Shaping a minibinder for a bacterial putative ATP-dependent zinc protease domain-containing protein

The starting design is a 63-residue minibinder that lays two helices against its target, a putative ATP-dependent zinc protease domain-containing protein from a bacterium. Every structure and binding effect here is computed rather than measured.

Target: MDKLIHIGKVEYLSLPNESIRRVPAKIDTGADISAIWASKISVKDNELSFYLFDKTSKYFTGKRIKVSDYEVKTIKNSFGHSENRYKVQFKTIVAGKTIRASFTLANRSKNRYPILVGRRTLHGKFVVDVTRKPNKPIKKIKVEK

Starting design: ELTEEEEELLEKAEQFADNLKIMVEVVNEYISGELDEKEFKEQFKFQIKRAKDFIEYFEKALQ

This is the structural model for those sequences.
């Protein structure tokens, strides 16, 4: 009964531990691995640190994120060249469902959507209905009414 | 149903609350030794700038 949730081509994601609220994401069944816009990515003493988005984004919080539990992934760009990217996990809220999703860190400043959700995030959790229009962002506040 | 102006006001209020939460986190990281003085000043000054921008937004919204 715990079944697949139906989502559209675009959904709004929240990363509560990172204070990221209702950021639009492209749901892309043509992509294997999810990606999220990040900047000033560095590693020191086996600790990866970065910002989510950058100062040009209205979603930028300025919170420096540090993680020690990350992976390095080699991916090909659109020209067939390989590059290394870091992969991290976040507690993620999508369409009311809380999941633990993995994202590669990428410069998406030129992309229409700051977040891309690929097949590995969708697997076993979501069904994509391309006719579904983006859901209106959920406005949850602590002050009622 | 919220108007666009009401939605923006709510979003700014939520972002300001997050800004304050982040300030606490940055202070705790400095106290614990996770941030050195230079890192702390850079990060905390940015949050101060954000806080001023949020306050300015709200002052204008009340005019």
């Amino acid at each position: 009964m715990d079944k697949l949730i139906h989502i559209g081509k675009v959904e709004y994601l929240s990363l509560p531990n990172e204070s990221i609220r209702r950021v639009p994401a492209k749901i892309d069944t043509g992509a294997d691995i999810s990606a999220i816009w990040a900047s000033k990515i560095s590693v020191k003493d086996n600790e990866l640190s970065f910002y989510l988005f950058d100062k040009t984004s209205k979603y930028f919080t300025g919170k420096r994120i540090k993680v020690s539990d990350y992976e390095v992934k080699t991916i090909k760009n659109s020209f067939g060249h390989s590059e290394n990217r870091y992969k991290v996990q976040f507690k993620t809220i999508v369409a009311g469902k809380t999941i633990r999703a993995s994202f590669t860190l990428a410069n998406r400043s030129k992309n229409r959507y700051p977040i891309l959700v690929g097949r590995r995030t969708l697997h076993g959790k979501f069904v994509v209905d391309v006719t579904r229009k983006p859901n209106k962002p959920i406005k949850k506040i602590k002050v009622e009414k | 149903e919220l108007t666009e102006e009401e939605e923006e006001l709510l979003e700014k209020a939520e972002q300001f609350a997050d800004n304050l939460k982040i300030m606490v986190e940055v202070v705790n990281e400095y106290i614990s030794g996770e941030l050195d003085e230079k890192e702390f000043k850079e990060q905390f000054k940015f949050q101060i700038k954000r806080a001023k921008d949020f306050i300015e937004y709200f002052e204008k919204a009340l005019q």

Acidic residues along the binder's first helix meet the target's Arg21, Arg22, Lys63, Lys136 and Lys139. The second helix rests on the target loop from Phe60 to Gly62. Each step makes one or more replacements in the incumbent, the best design so far, and is judged against it.

Q: The binder's Glu7 forms a salt bridge with target Lys136. Would E7D be a predicted gain or loss for binding?

A: A gain, and it is kept. Asp7 pairs with target Arg22 and packs against Ile138. The binder's Glu11 also picks up Arg22, while Glu14 lets it go. The shorter acid may favor this rearranged charge network.

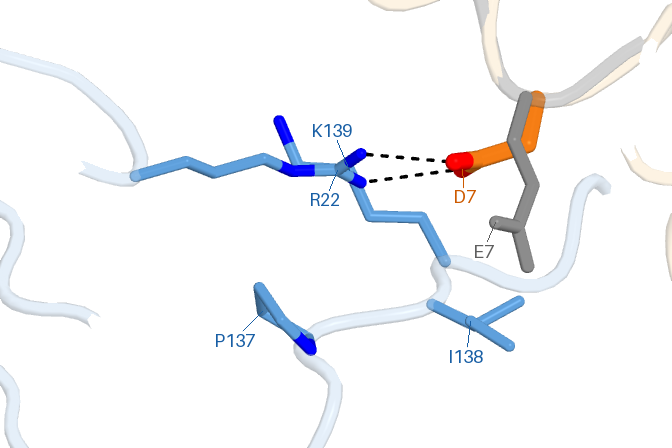
E7D near target Arg22 and Ile138, old binder overlaid on the new pose, with the old side chain gray, the new one orange and target residues blue. The close-ups each come from a single predicted structure, whose polar contacts are dashed; the description keeps to bonds found in a majority of the models.

Q: The binder's Glu11 lies against target Arg21 and pairs with Arg22 and Lys139, Glu25 pairs with Lys63, and Phe46 covers Phe60 to Gly62. Rate E11L/E25Q/F46Y: predicted to help, hurt, or be neutral?

A: It helps, and all three carry forward. The pose shifts, with Leu11 resting on target Arg22. Gln25 hydrogen-bonds to Lys63 and the Arg64 backbone, and Tyr46 to the Phe60 backbone. Packing and hydrogen bonds may outweigh the lost salt bridges, though no single replacement can take the credit.

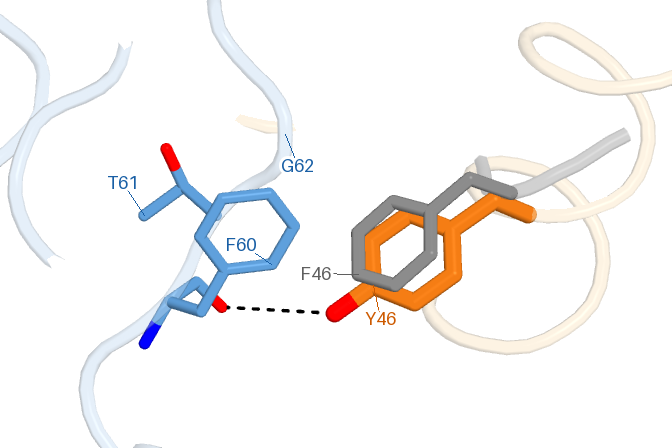
F46Y beside target Phe60, Thr61 and Gly62.

Q: The binder's Leu11 rests on target Arg22. Could I trouble you to assess whether L11Q makes a better or worse predicted binder?

A: A far worse binder. Gln11 still touches Arg22, but the pose moves and the binder's Gln25 loses its hydrogen bond to Lys63. Arginine has a hydrocarbon stem beneath its charged tip, which probably suits leucine better than a polar amide.

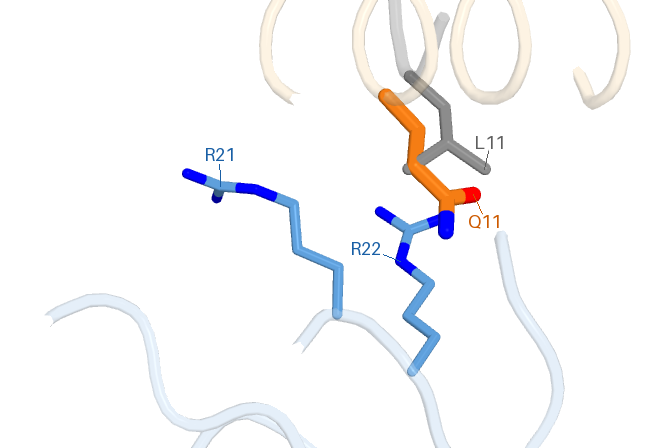
L11Q beside target Arg21 and Arg22.

Q: The binder's Gln15 lies against target Arg21. Would Q15F be a gain or a loss in the model?

A: A loss. Phe15 lies against the same arginine, so the contacts leave this result unexplained.

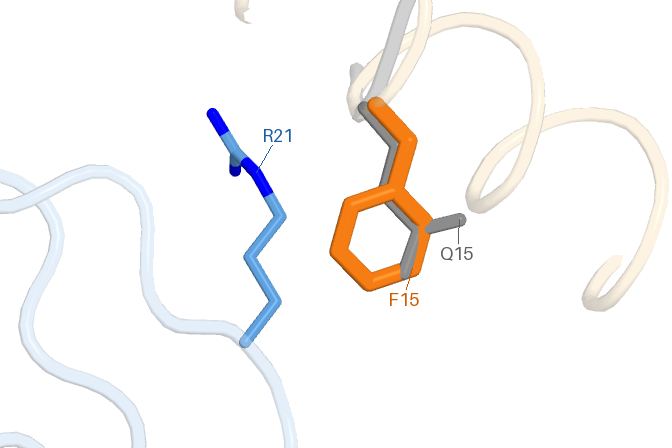
Q15F beside target Arg21.

Q: The binder's Leu20 has no lasting target contact, while Tyr46 touches target Phe60 and Gly62 and bonds to the Phe60 backbone. Rate L20K/Y46F: what is the predicted effect?

A: It hurts badly. Lys20 makes no lasting contact either, and Phe46 keeps only its packing on Phe60. As the pose shifts, the binder's Glu14 leaves Arg21 and Gln25 loses its bond to Lys63. A charge at position 20 might disturb the binder's own fold, but the two effects are not separated.

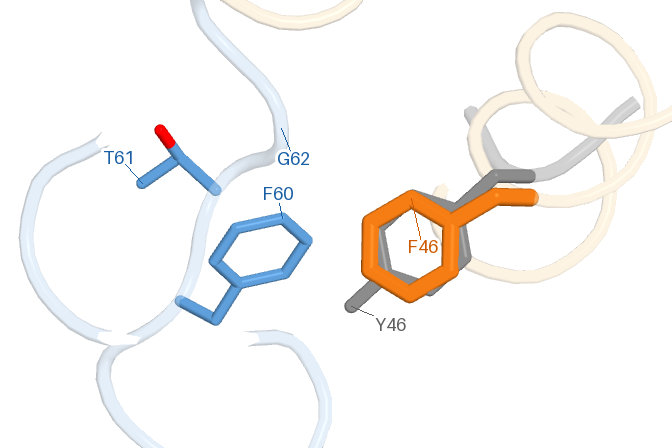
Y46F near target Phe60, Thr61 and Gly62.

Q: The binder's Glu14 packs against target Arg21, and Arg50 lies on Thr61 and hydrogen-bonds to its backbone. Is E14D/R50H expected to make a better or worse binder?

A: A worse binder. Asp14 stays on Arg21, but His50 merely brushes Phe60, and a salt bridge from binder Glu42 to target Lys55 disappears. Histidine may lack the reach for the Thr61 backbone, though Asp14 could also contribute.

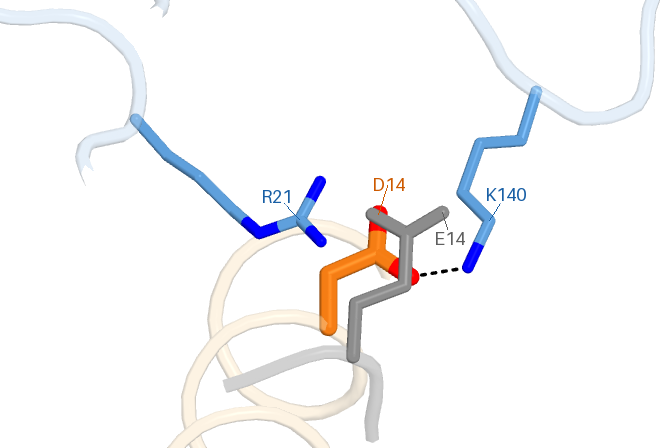
E14D near target Arg21 and Lys140.

Q: The binder's Ile22 rests on target Lys63, and Tyr46 meets Phe60 and Gly62, bonding to the Phe60 backbone. Would I22E/Y46F be a computed gain or loss?

A: A large loss, even though Glu22 adds a salt bridge to Lys63. Phe46 covers the loop without the hydrogen bond, while binder Gln25 loses the Arg64 backbone and Glu29 its salt bridge to Lys66. The new charge pair may be a poor substitute for isoleucine's nonpolar surface.

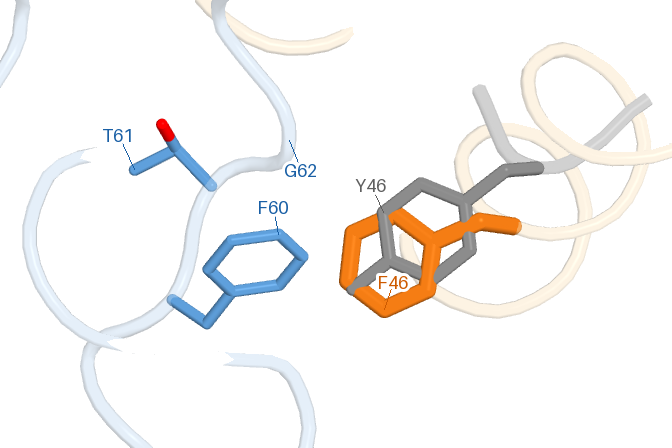
Y46F against target Phe60, Thr61 and Gly62.

Q: The binder's Glu14 touches target Arg21, and Tyr46 still holds Phe60 and Gly62. Rate E14L/Y46F: helpful, harmful or neutral in the prediction?

A: Helpful, and this becomes the incumbent. Leu14 packs against Arg21, plausibly favoring its hydrocarbon stem, and Phe46 keeps the loop packing without the hydrogen bond. The tyrosine hydroxyl thus appears dispensable here, which casts suspicion on L20K and I22E in the earlier pairs.

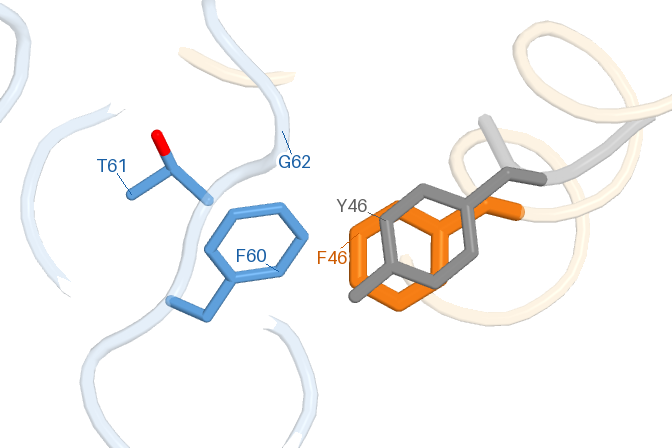
Y46F next to target Phe60, Thr61 and Gly62.

Q: The binder's Asp18 touches target Ser19 and forms a salt bridge with Arg21, while Glu34 pairs with Lys66. Could you assess whether D18H/E34D gives a better or worse modelled binder?

A: A far worse binder, for which no reliable placement on the target emerges. Histidine removes the negative charge facing Arg21 and adds bulk, a plausible cause, although this pair alone cannot settle it.

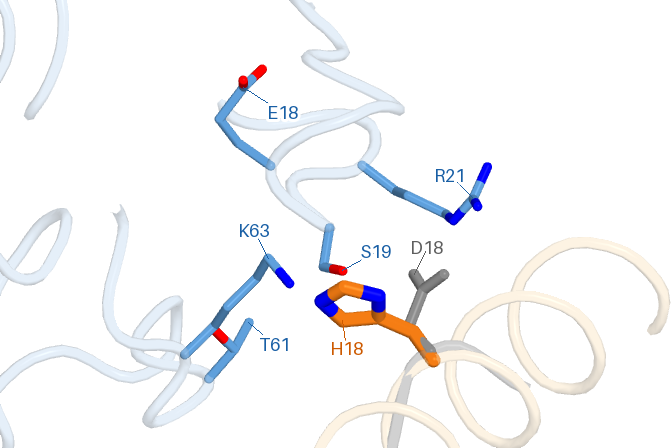
D18H near target Ser19 and Arg21, with the variant overlaid on the earlier pose.

Q: The binder's Glu1 has no persistent target contact, and Phe46 sits on target Phe60 and Gly62. Would E1R/F46V be a predicted gain or loss?

A: A loss. Arg1 finds no regular partner, and Val46 only grazes the loop. The pose shifts, taking binder Ile22 off Thr61 and breaking both of Gln25's hydrogen bonds. Valine is probably too small to cover what an aromatic ring does.

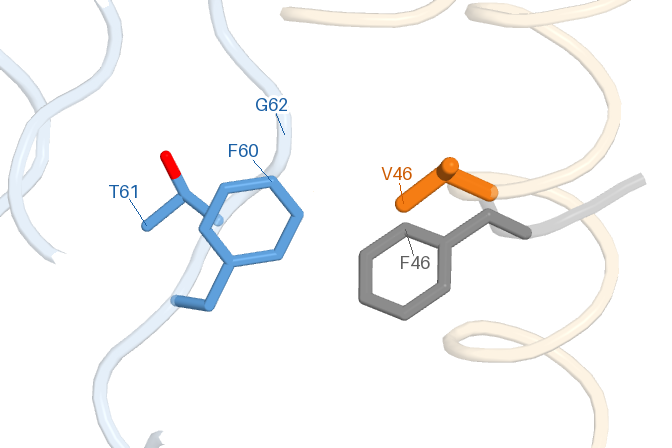
F46V beside target Phe60, Thr61 and Gly62.

Q: The binder's Asp18 meets target Ser19 and Arg21, Glu34 pairs with Lys66, and Arg50 bonds to the Thr61 backbone. How does D18S/E34A/R50L rate in the prediction?

A: It hurts greatly. Ser18 bonds to the Ser19 backbone, Ala34 hardly reaches Lys66, and Leu50 keeps only packing on Thr61. The shifted pose adds contacts elsewhere but breaks Gln25's hydrogen bonds. Giving up two salt bridges and Arg50's backbone bond together likely costs too much.

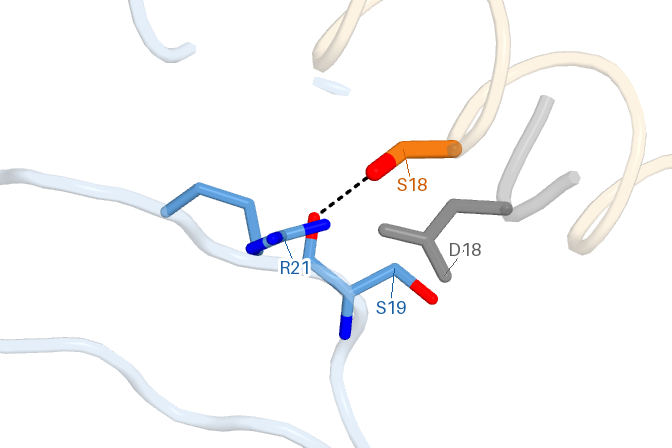
D18S beside target Ser19 and Arg21.

Q: The binder's Gln25 hydrogen-bonds to target Lys63 and the Arg64 backbone. Would you expect Q25F to make a better or worse binder?

A: A worse one, by prediction. Phe25 lies against Lys63 but can form neither bond, which probably matters most. The binder's Gln43 also loses its hydrogen bond to target Tyr51, and binder Glu34 comes close to the like-charged target Glu47.

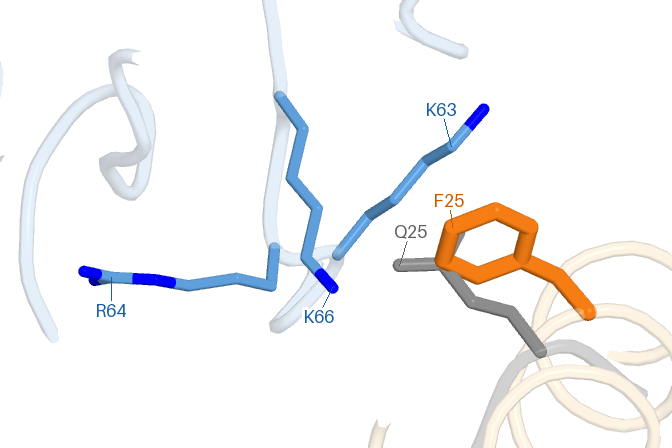
Q25F near target Lys63, Arg64 and Lys66.

Q: The binder's Asp7 engages target Arg22 and Ile138, Ile22 lies on Thr61 and Lys63, and Val26 has no regular contact. Is D7E/I22L/V26Q a modelled gain or loss?

A: A loss. Glu7 only skims its partners, though binder Glu8 picks up Arg22. Leu22 retains just Lys63, and Gln26 brushes Gly62. Gln25's hydrogen bonds and Glu29's salt bridge to Lys66 vanish, suggesting a poorer fit along that stretch of the binder's helix.

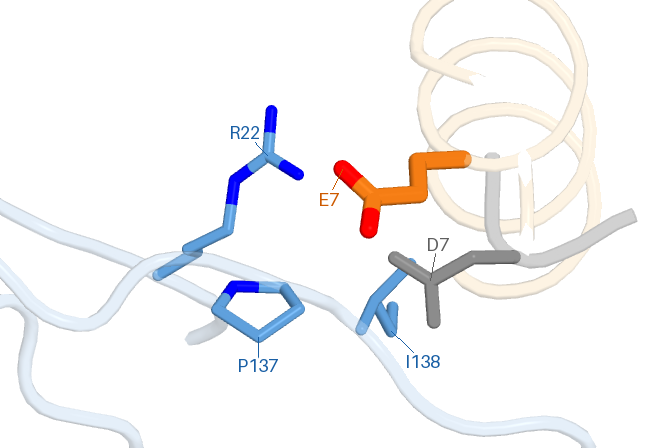
D7E near target Arg22, Pro137 and Ile138.

Q: The binder's Glu4 and Asp7 both touch target Ile138, and Asp7 pairs with Arg22. Rate E4D/D7E: predicted to help, hurt, or be neutral?

A: Neutral, so the incumbent stays. The pose moves and both new residues make only glancing contact around target Lys136. The binder's Glu8 takes over the salt bridge to Arg22, which may compensate.

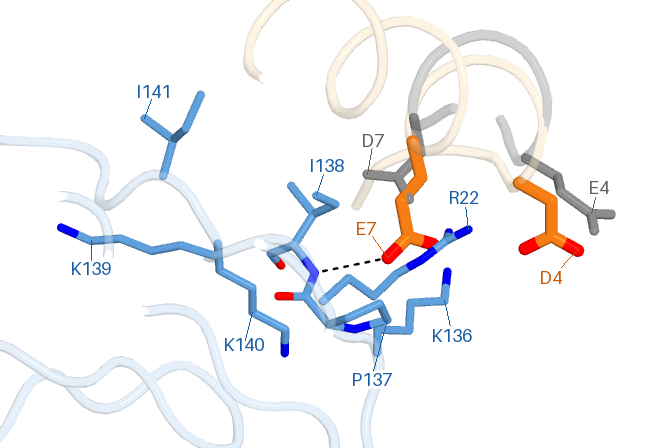
E4D/D7E near target Arg22, Lys136 and Ile138.

Q: The binder's Asp18 lies on target Ser19 and pairs with Arg21. Could you assess whether D18S alone makes a better or worse predicted binder?

A: A far worse binder, with no dependable pose. This isolates position 18 and suggests that its salt bridge to Arg21 anchors the interface, consistent with both earlier steps that replace Asp18.

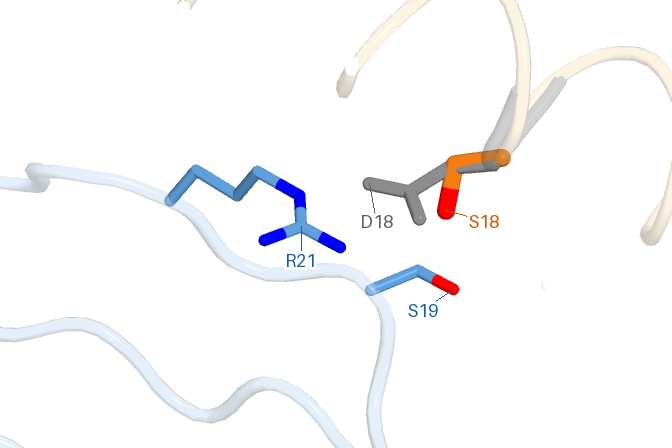
D18S near target Ser19 and Arg21, with the variant overlaid on the earlier pose.

Q: The binder's Glu1 has no lasting partner, Glu4 rests on target Ile138, and Glu34 pairs with Lys66. Would E1I/E4Y/E34D be a computed gain or loss?

A: A loss. Neither Ile1 nor Tyr4 settles on the target, while Asp34 keeps the Lys66 salt bridge. Losing the Ile138 contact and two negative charges near a lysine-rich stretch may be responsible.

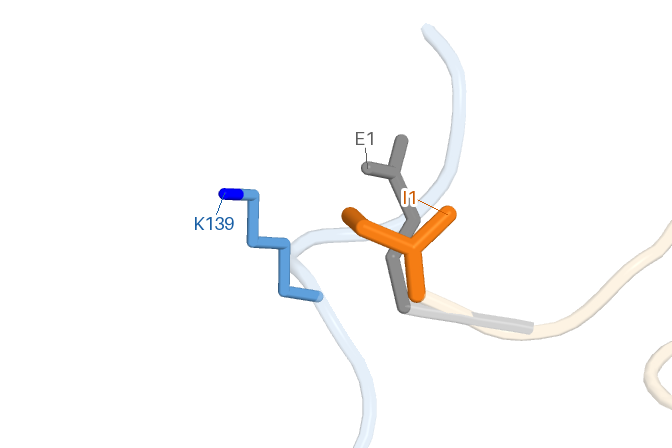
E1I near target Lys139, with the old binder overlaid on the new pose.

The best design overall comes from the eighth step and carries E7D/E11L/E14L/E25Q, with Phe46 restored. It is predicted to bind far better than the start, with a confidently modelled interface.

Final design: ELTEEEDELLLKALQFADNLKIMVQVVNEYISGELDEKEFKEQFKFQIKRAKDFIEYFEKALQ

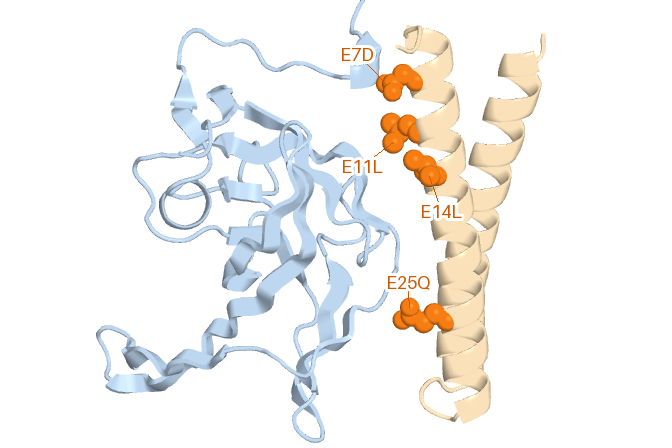
The whole final complex, with the target pale blue, the binder pale orange and side chains that differ from the start as orange spheres.

The predictions favor a binder that meets this positive surface with both acids and nonpolar packing. Asp18, facing target Arg21, has the clearest support. An acid at binder position 7 or 8 serves Arg22, and Glu29 and Glu34 serve Lys66. Leucines at 11 and 14 cover the arginines, while Ile22 rests on Thr61 and Lys63 beside the hydrogen-bonding Gln25. The target's loop at Phe60 to Gly62 appears to want an aromatic ring at binder position 46 and backbone hydrogen bonds from Gln47 and Arg50.

The predictions argue against removing the acid at binder position 18, or placing glutamine at 11 or phenylalanine at 15 or 25. Less certainly, since these come with other replacements, they disfavor charges at 20 or 22, a small residue at 46 and shorter side chains at 50.